# Fitting a minibinder to a bacterial S23 ribosomal protein

A phenylalanine near the C-terminus of the bacterial S23 ribosomal protein stood out at this site, its ring meeting both helix 3 and helix 4 of an 80-residue minibinder.

Target sequence: MATGIENLKIYKMAEELEIRAYKNTLNFPREEKYTSANQIRRSSASVCNNIAESYHKSSIKEKIHILEIAKGEAEETRTNILRCGKKKFIDEKEADFISEKYIELLKAINGFIKFLKTKN

Starting binder: DFELSEDLLERMGSNSNVSEDSFVEFVAEAFEELNEAAGSKRPFTEEDRKMAKKGYKVYKTSGMSLETFIALVAEFMEEN

Predicted structure:
């Protein structure tokens, strides 16, 4: 194929965010390692995995369904990051930055879903 | 890792109120760059042009940057 999933714009955005979110969890309190840190790591990875899975679906309806799941995981990650900022596990400015980047990703996924719907 | 050319990105970045015709041409240019990177000979068809026009309507309400939306549309079209 001309391009692989790793070159898709929304996948690249999600991957950068997963890596950034992961790095921020490295300094969480030990008691949060298996709760907040794990929850953020799981959901941020799930965004990437769902975007990649949507690529491999042949039908437009299946692509949209999987992308909707990715949106849910992105919103879960965004709100968890914000709460971790309020809990002082993450610097609040950093949490706000990550939140704003997830908003950009959500807009991109929404726009792509709308575009896919024009293919009906 | 393929990326759109700096020339194309610069022209898109300077265009905050793009017309439908310019948008469609940006999609076509991005499509050709993706084709060249992939070694593909898939032509940009009249059906692709119609799809790009539908993309413009979505772009106008999306809140995304021109560069991001052009890349998404061109990538989808090149893959399909």
């Amino acid at each position: 194929m001309a391009t692989g999933i790793e070159n898709l714009k929304i996948y690249k955005m999600a991957e950068e965010l997963e890596i950034r979110a992961y790095k921020n969890t490295l300094n969480f309190p030990r008691e949060e390692k298996y709760t907040s840190a794990n929850q953020i790591r799981r959901s941020s990875a799930s965004v990437c995995n769902n975007i990649a899975e949507s690529y491999h679906k042949s039908s437009i309806k299946e692509k949209i369904h999987i992308l909707e799941i990715a949106k849910g995981e992105a919103e879960e990650t965004r709100t968890n990051i914000l709460r971790c900022g309020k809990k002082k596990f993450i610097d609040e400015k950093e949490a706000d930055f990550i939140s704003e980047k997830y908003i950009e990703l959500l807009k991109a996924i929404n726009g792509f879903i709308k575009f896919l719907k024009t293919k009906n | 890792d393929f990326e759109l050319s700096e020339d194309l990105l610069e022209r898109m970045g300077s265009n905050s109120n793009v017309s439908e015709d310019s948008f469609v041409e940006f999609v076509a240019e991005a499509f050709e760059e993706l084709n060249e990177a992939a070694g593909s000979k898939r032509p940009f068809t009249e059906e692709d042009r119609k799809m790009a026009k539908k993309g413009y309507k979505v772009y106008k309400t999306s809140g995304m940057s021109l560069e991001t939306f052009i890349a998404l549309v061109a990538e989808f079209m090149e893959e399909n």

That ring, target F115, lay against binder M51, V73 and F76. Binder helix 4 also reached target L8, K9 and I10, while helix 3 ran past target G111, K114 and T118. All structures and outcomes here came from computational prediction, and none was measured in an experiment. Each trial mutated the working design, meaning the best binder up to that point, and was judged against it.

## Trial 1

L72->F + F76->Y was predicted to be deleterious. On helix 4, L72 had rested against target K9, I10 and F112, and F76 had nestled among target I60, F112, F115, L116 and K119. The variant could not be placed reliably on the target. Extra bulk or the new hydroxyl may have suited this largely nonpolar patch poorly, but the two effects could not be separated.

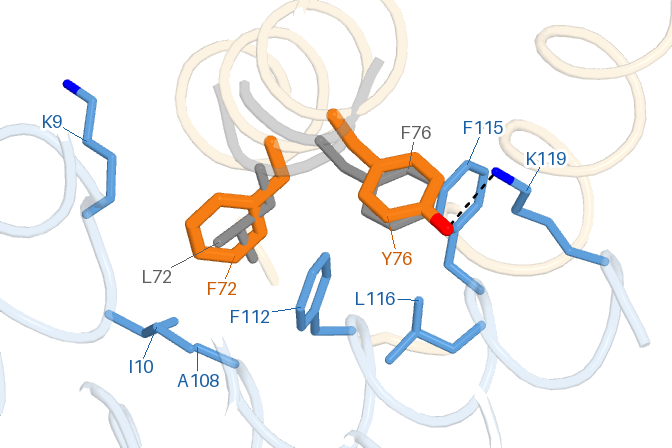
L72->F + F76->Y is shown with old side chains in gray, new ones in orange, and target residues, including I10, F112 and F115, in blue. Here and below, any dashes link polar atoms that lie close in one sampled model; the text counts only contacts that most of the models share.

## Trial 2

F69->M was predicted to be beneficial and entered the working design. The helix 4 phenylalanine had lain against target G111, whereas methionine reached target F115. A flexible, unbranched side chain probably adapted to the space between the helices more easily than a rigid ring.

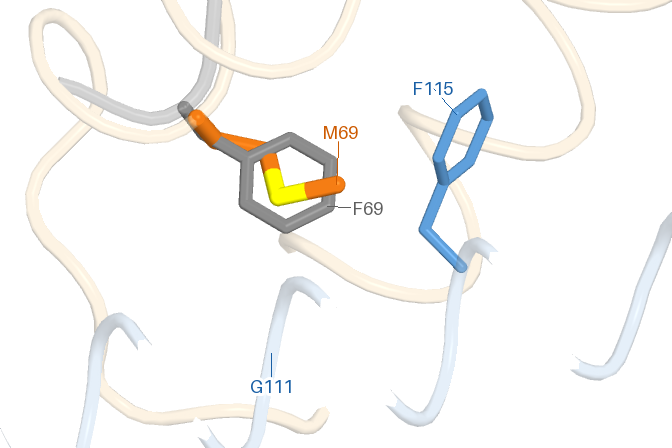
F69->M is shown with target G111 and F115.

## Trial 3

For V58->R, the prediction was strongly deleterious. Valine on helix 3 had fitted against target G111, K114 and F115, and no trustworthy arrangement emerged with arginine. A long cationic side chain probably crowded this close approach, and may also have repelled target K114.

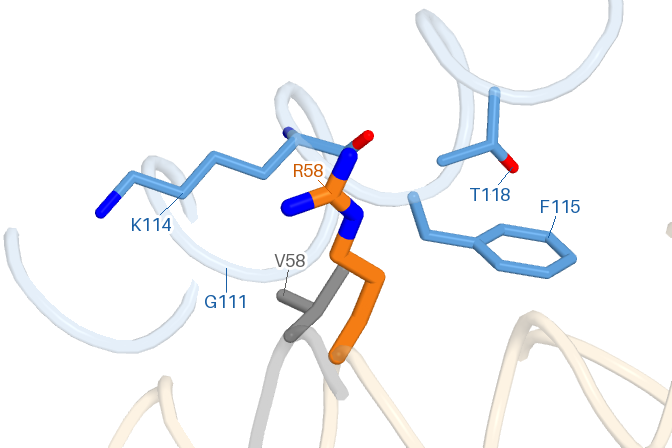
V58->R appears beside target G111, K114, F115 and T118.

## Trial 4

F2->Q + K54->Y + G55->N + T61->S was predicted to be strongly deleterious. The F2 backbone had hydrogen-bonded to target N7 and K12, and K54 had bonded to the backbone of target T118. Also on helix 3, G55 and T61 had grazed target F115 and K114, respectively. The variant's position was uncertain. Losing the lysine's bond or filling the space beside the glycine could have hurt, though neither was tested alone.

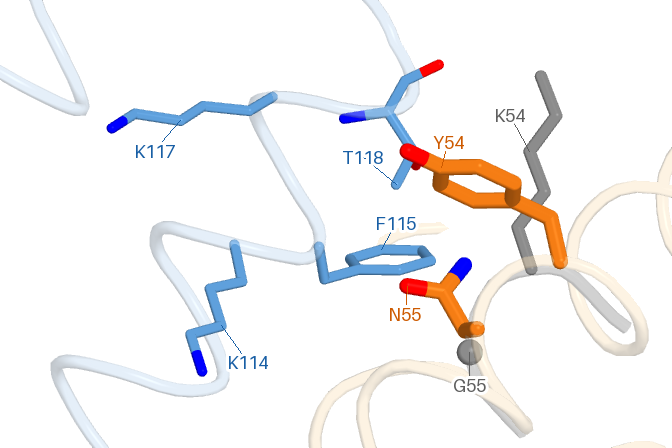
K54->Y and G55->N are laid onto the earlier design's pose, near target K114, F115, K117 and T118.

## Trial 5

D1->S + E75->Q, predicted to be beneficial, was carried forward. On helix 4, Q75 kept the contact with target L8 and the hydrogen bond to the target K9 backbone, and added one to the backbone of target N7. An amide can both donate and accept, which suits exposed backbone better than a carboxylate does. S1 only brushed the target, but binder E3 gained a salt bridge to target K12 and binder E78 met target T3, so either mutation may have contributed.

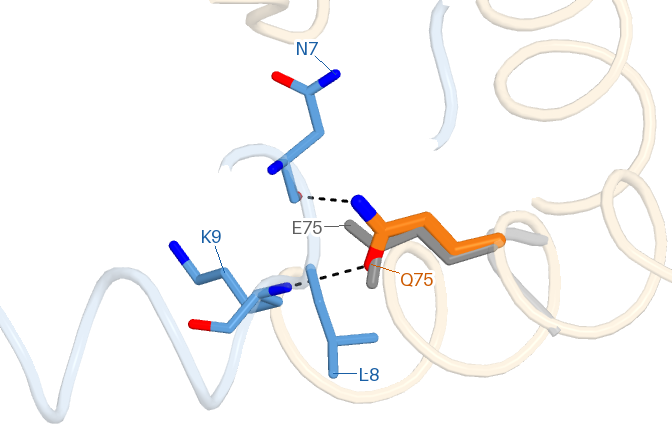
E75->Q is drawn with target N7, L8 and K9.

## Trial 6

A38->I + F76->M came out as strongly deleterious in the prediction. M76 retained most of the ring's neighbors but missed target I60, and I38 on helix 2 gave up a faint contact with the target's N-terminus. Binder M51 also parted from target K119, and binder E78 from target T3. Poorer filling of the hydrophobic pocket at position 76 seemed the likelier cause, although I38 could have contributed.

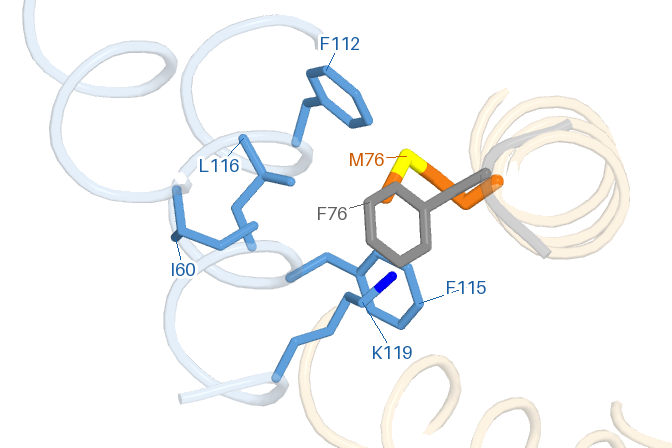
F76->M is shown among target I60, F112, F115, L116 and K119.

## Trial 7

M51->R + G55->S + E67->L + E79->R was predicted to be strongly deleterious. M51 had covered target F115 and K119, with G55 close to the same ring. E67 had formed a salt bridge with target K9, and E79 a hydrogen bond with target Y55. The new complex could not be modelled with confidence. Removing two acids and adding two arginines plausibly clashed with this lysine-rich surface.

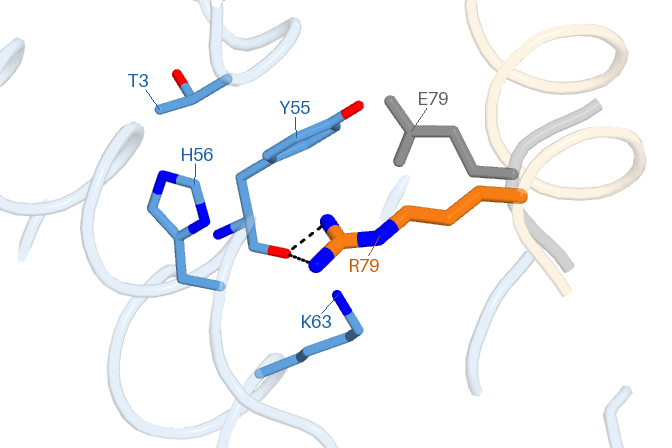
E79->R appears with target T3, Y55, H56 and K63.

## Trial 8

The predicted effect of T61->K was neutral, so threonine stayed. T61 on helix 3 had only skimmed target K114, and lysine found no lasting partner, presumably turning toward solvent. Binder M64 picked up a contact with target K107, to no evident advantage.

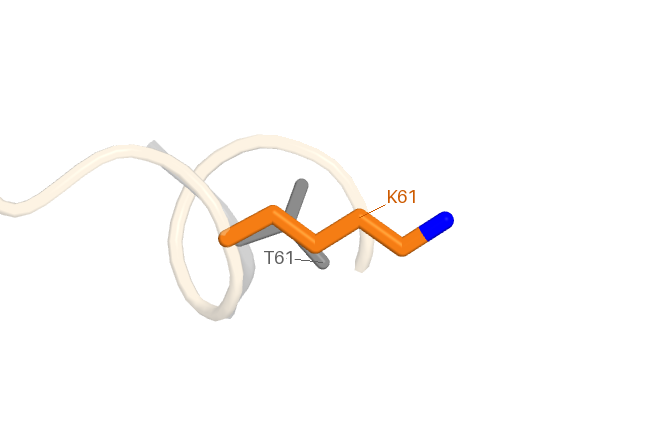
T61->K is shown with no target residue close enough to be drawn.

## Trial 9

Together, L72->M + Q75->N + E78->R + E79->K were predicted to be strongly deleterious. Contacts thinned along helix 4: M72 lost target K9, the shorter N75 lost the bonds to the target N7 and K9 backbone, and R78 left target T3. K79 still leaned on target Y55 but no longer hydrogen-bonded to it. With added positive charge as well, no single loss could be blamed.

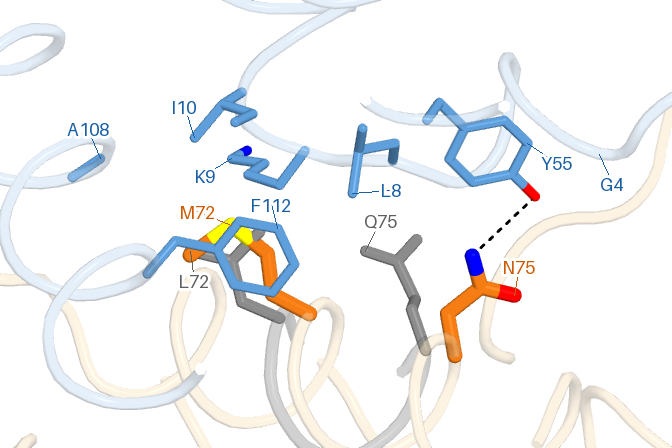
L72->M and Q75->N are drawn with target residues including L8, K9, I10 and F112.

## Trial 10

A strongly deleterious outcome was predicted for F2->M + E67->L + V73->A + E78->R. M2 touched target N7 without the former backbone hydrogen bonds, L67 could not keep the salt bridge to target K9, and R78 lost target T3. A73 still met target F115, now joined by binder M77, but binder F76 slipped away from target I60. Lost polar contacts and a shifted helix 4 may both have mattered.

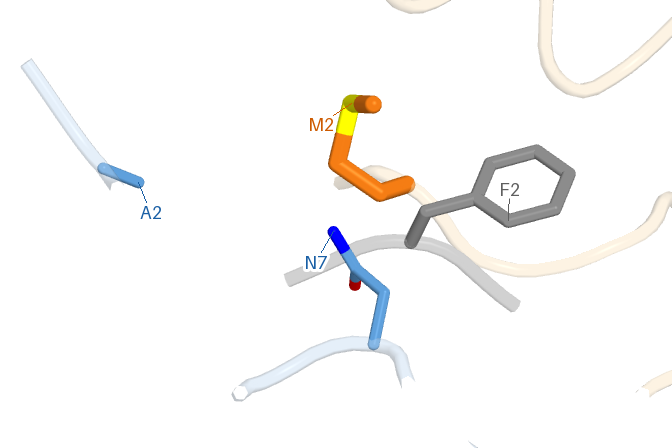
F2->M is shown beside target A2 and N7.

## Trial 11

F76->N was predicted to be deleterious. Asparagine stayed against target F115 and hydrogen-bonded to target K119, but abandoned target I60, F112 and L116. As a lone mutation, it gave direct evidence that a polar bond at the rim did not compensate for a ring filling the pocket.

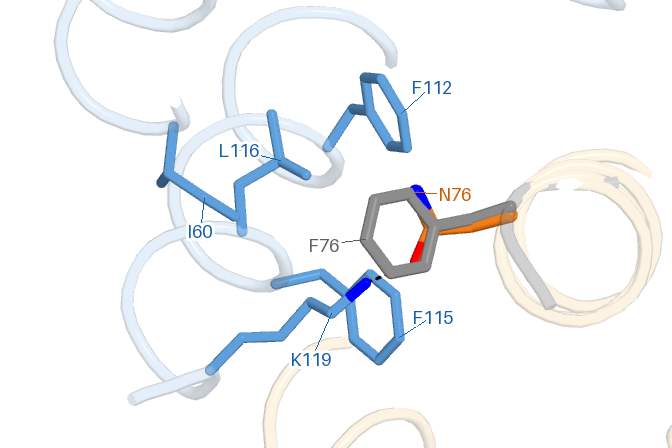
F76->N appears among target I60, F112, F115, L116 and K119.

## Trial 12

For E78->P, the predicted effect was deleterious. Glutamate had rested on target T3, while proline made only glancing contact with target M1. Proline lacks the backbone NH that a helix needs, so it may have distorted the end of helix 4, close to binder F76 and E79.

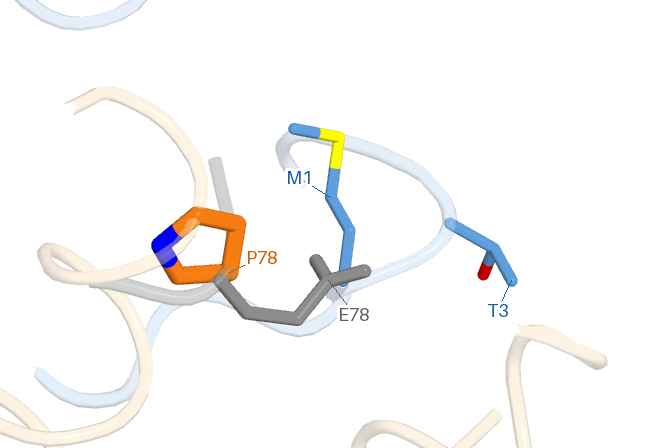
E78->P is drawn with target M1 and T3.

## Trial 13

M64->A was predicted to be beneficial and was kept. In the loop before helix 4, methionine had pressed against target A108 and G111, whereas alanine just grazed target K107 and A108. Binder T68 now reached target A108, and binder M69 moved from target F115 to G111, while binder E78 lost target T3. Trimming the loop side chain apparently let helix 4 settle more favorably against these small target residues.

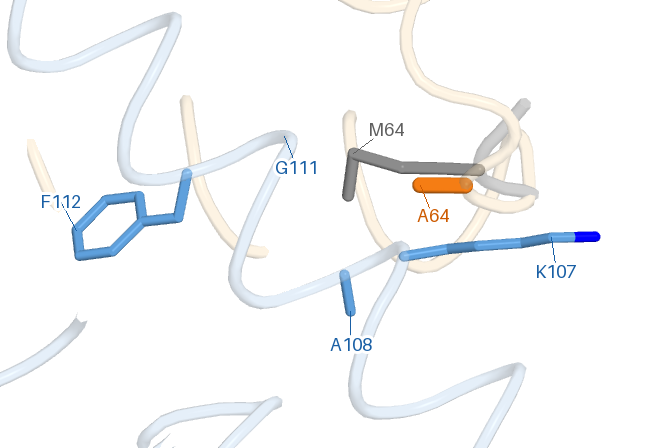
M64->A is shown near target K107, A108, G111 and F112.

## Trial 14

The combination A64->G + T68->V + F76->Y + E78->M was predicted to be deleterious. G64 and V68 both lost target A108, with V68 touching target M13 instead, and M78 found no stable partner. Y76 missed target I60, as methionine and asparagine had. That again suggested a pocket suited to phenylalanine, although tyrosine was never tested alone.

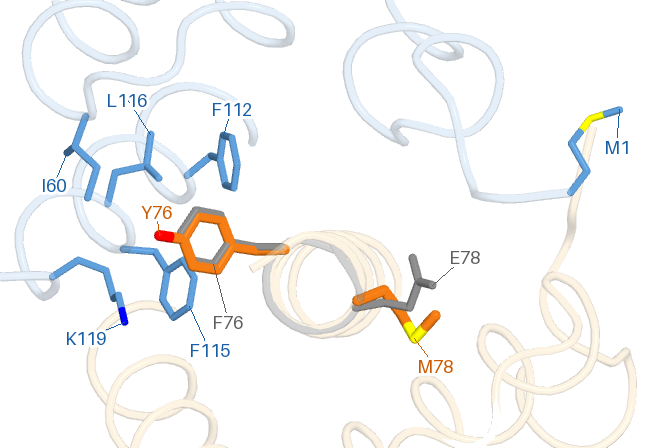
F76->Y and E78->M appear with target residues including M1, I60, F112 and F115.

## Trial 15

S40->T + E79->D was predicted to be neutral and was not retained. Loop position 40 stayed out of the interface, and D79 kept both the contact and the hydrogen bond with target Y55. Binder L72 gained target L8 while binder Q75 lost its bonds to the target backbone, changes that either offset each other or mattered little here.

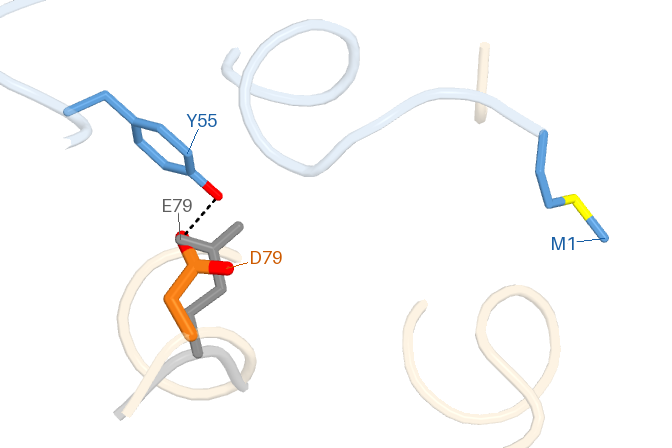
E79->D is shown with target M1 and Y55.

## Trial 16

On its own, E79->D was predicted to be neutral, leaving the working design unchanged. The shorter acid lay against target Y55 and hydrogen-bonded to it just as glutamate had, so either length seemed adequate.

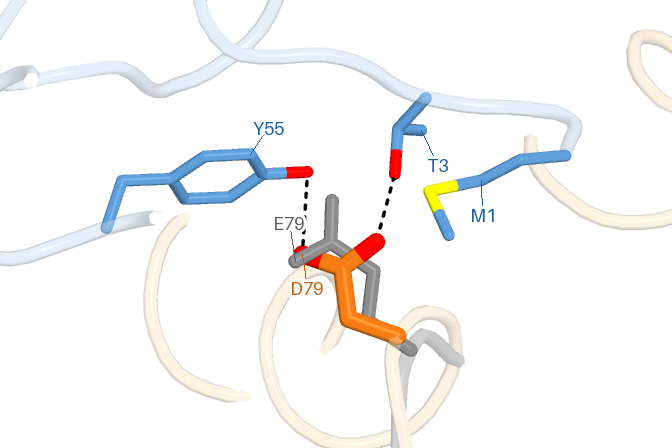
E79->D is drawn beside target M1, T3 and Y55.

## Trial 17

K54->R + V58->A + A71->T + E79->D was predicted to be beneficial and became the working design. R54 preserved the bond to the target T118 backbone, and T71 stayed against target K9. A58 released target G111 but held K114 and F115, and binder T61 closed in on target K114, perhaps because alanine left more room.

D79 kept target Y55 and added hydrogen bonds to the side chain and backbone of target T3, which binder Q75 now touched too. Binder F2 lost its bond to target K12. Since E79->D alone had been neutral, the gain probably required at least one of its companions.

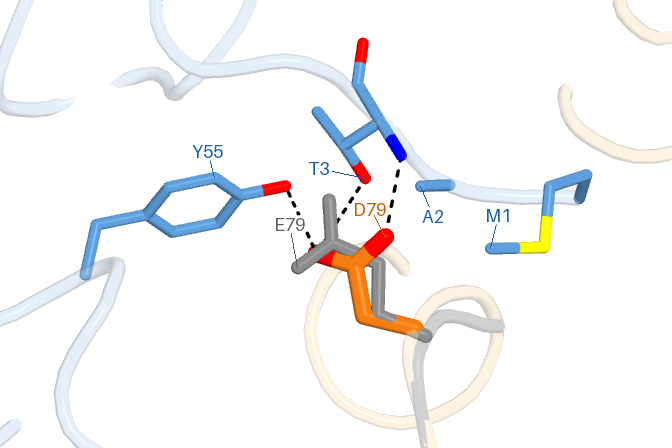
E79->D appears with target M1, A2, T3 and Y55.

## What this target wants from a binder

The best design was that of trial 17, predicted to be far better than the start. It carried D1->S + K54->R + V58->A + M64->A + F69->M + A71->T + E75->Q + E79->D.

Final binder: SFELSEDLLERMGSNSNVSEDSFVEFVAEAFEELNEAAGSKRPFTEEDRKMAKRGYKAYKTSGASLETMITLVAQFMEDN

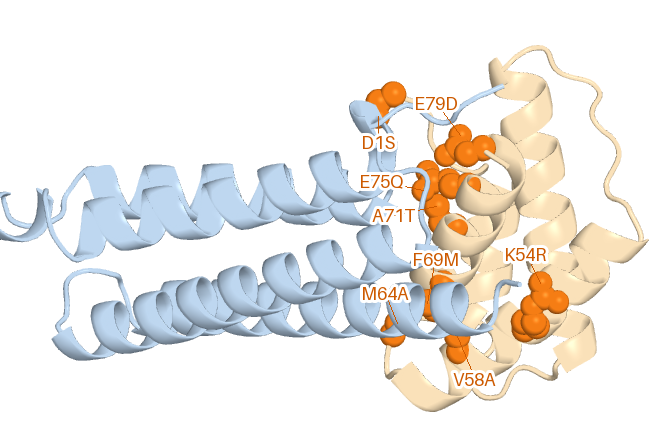
The whole final complex is shown with the target in pale blue, the binder in pale orange, and side chains that differ from the start as orange spheres.

The predictions favored a hydrophobic center carried by binder helix 4, with phenylalanine at 76 spanning target I60, F112, F115 and L116, and leucine at 72 against target I10 and F112. Binder M51, A58 and V73 completed the nonpolar surroundings of target F115. Opposite the small target residues A108 and G111, less bulk or more flexibility fared better, as with alanine at binder position 64 and methionine at 69.

Around that center, the favored designs had an acid at 67 for target K9, glutamine at 75 for the target N7 and K9 backbone, either acid at 79 for target Y55, and lysine or arginine at 54 for the target T118 backbone. These preferences were less certain, resting mostly on combined mutations. The predictions disfavored replacing binder F76, putting arginine at 58 or proline at 78, and, in the combinations tried, trading the acids of helix 4 for basic or nonpolar residues.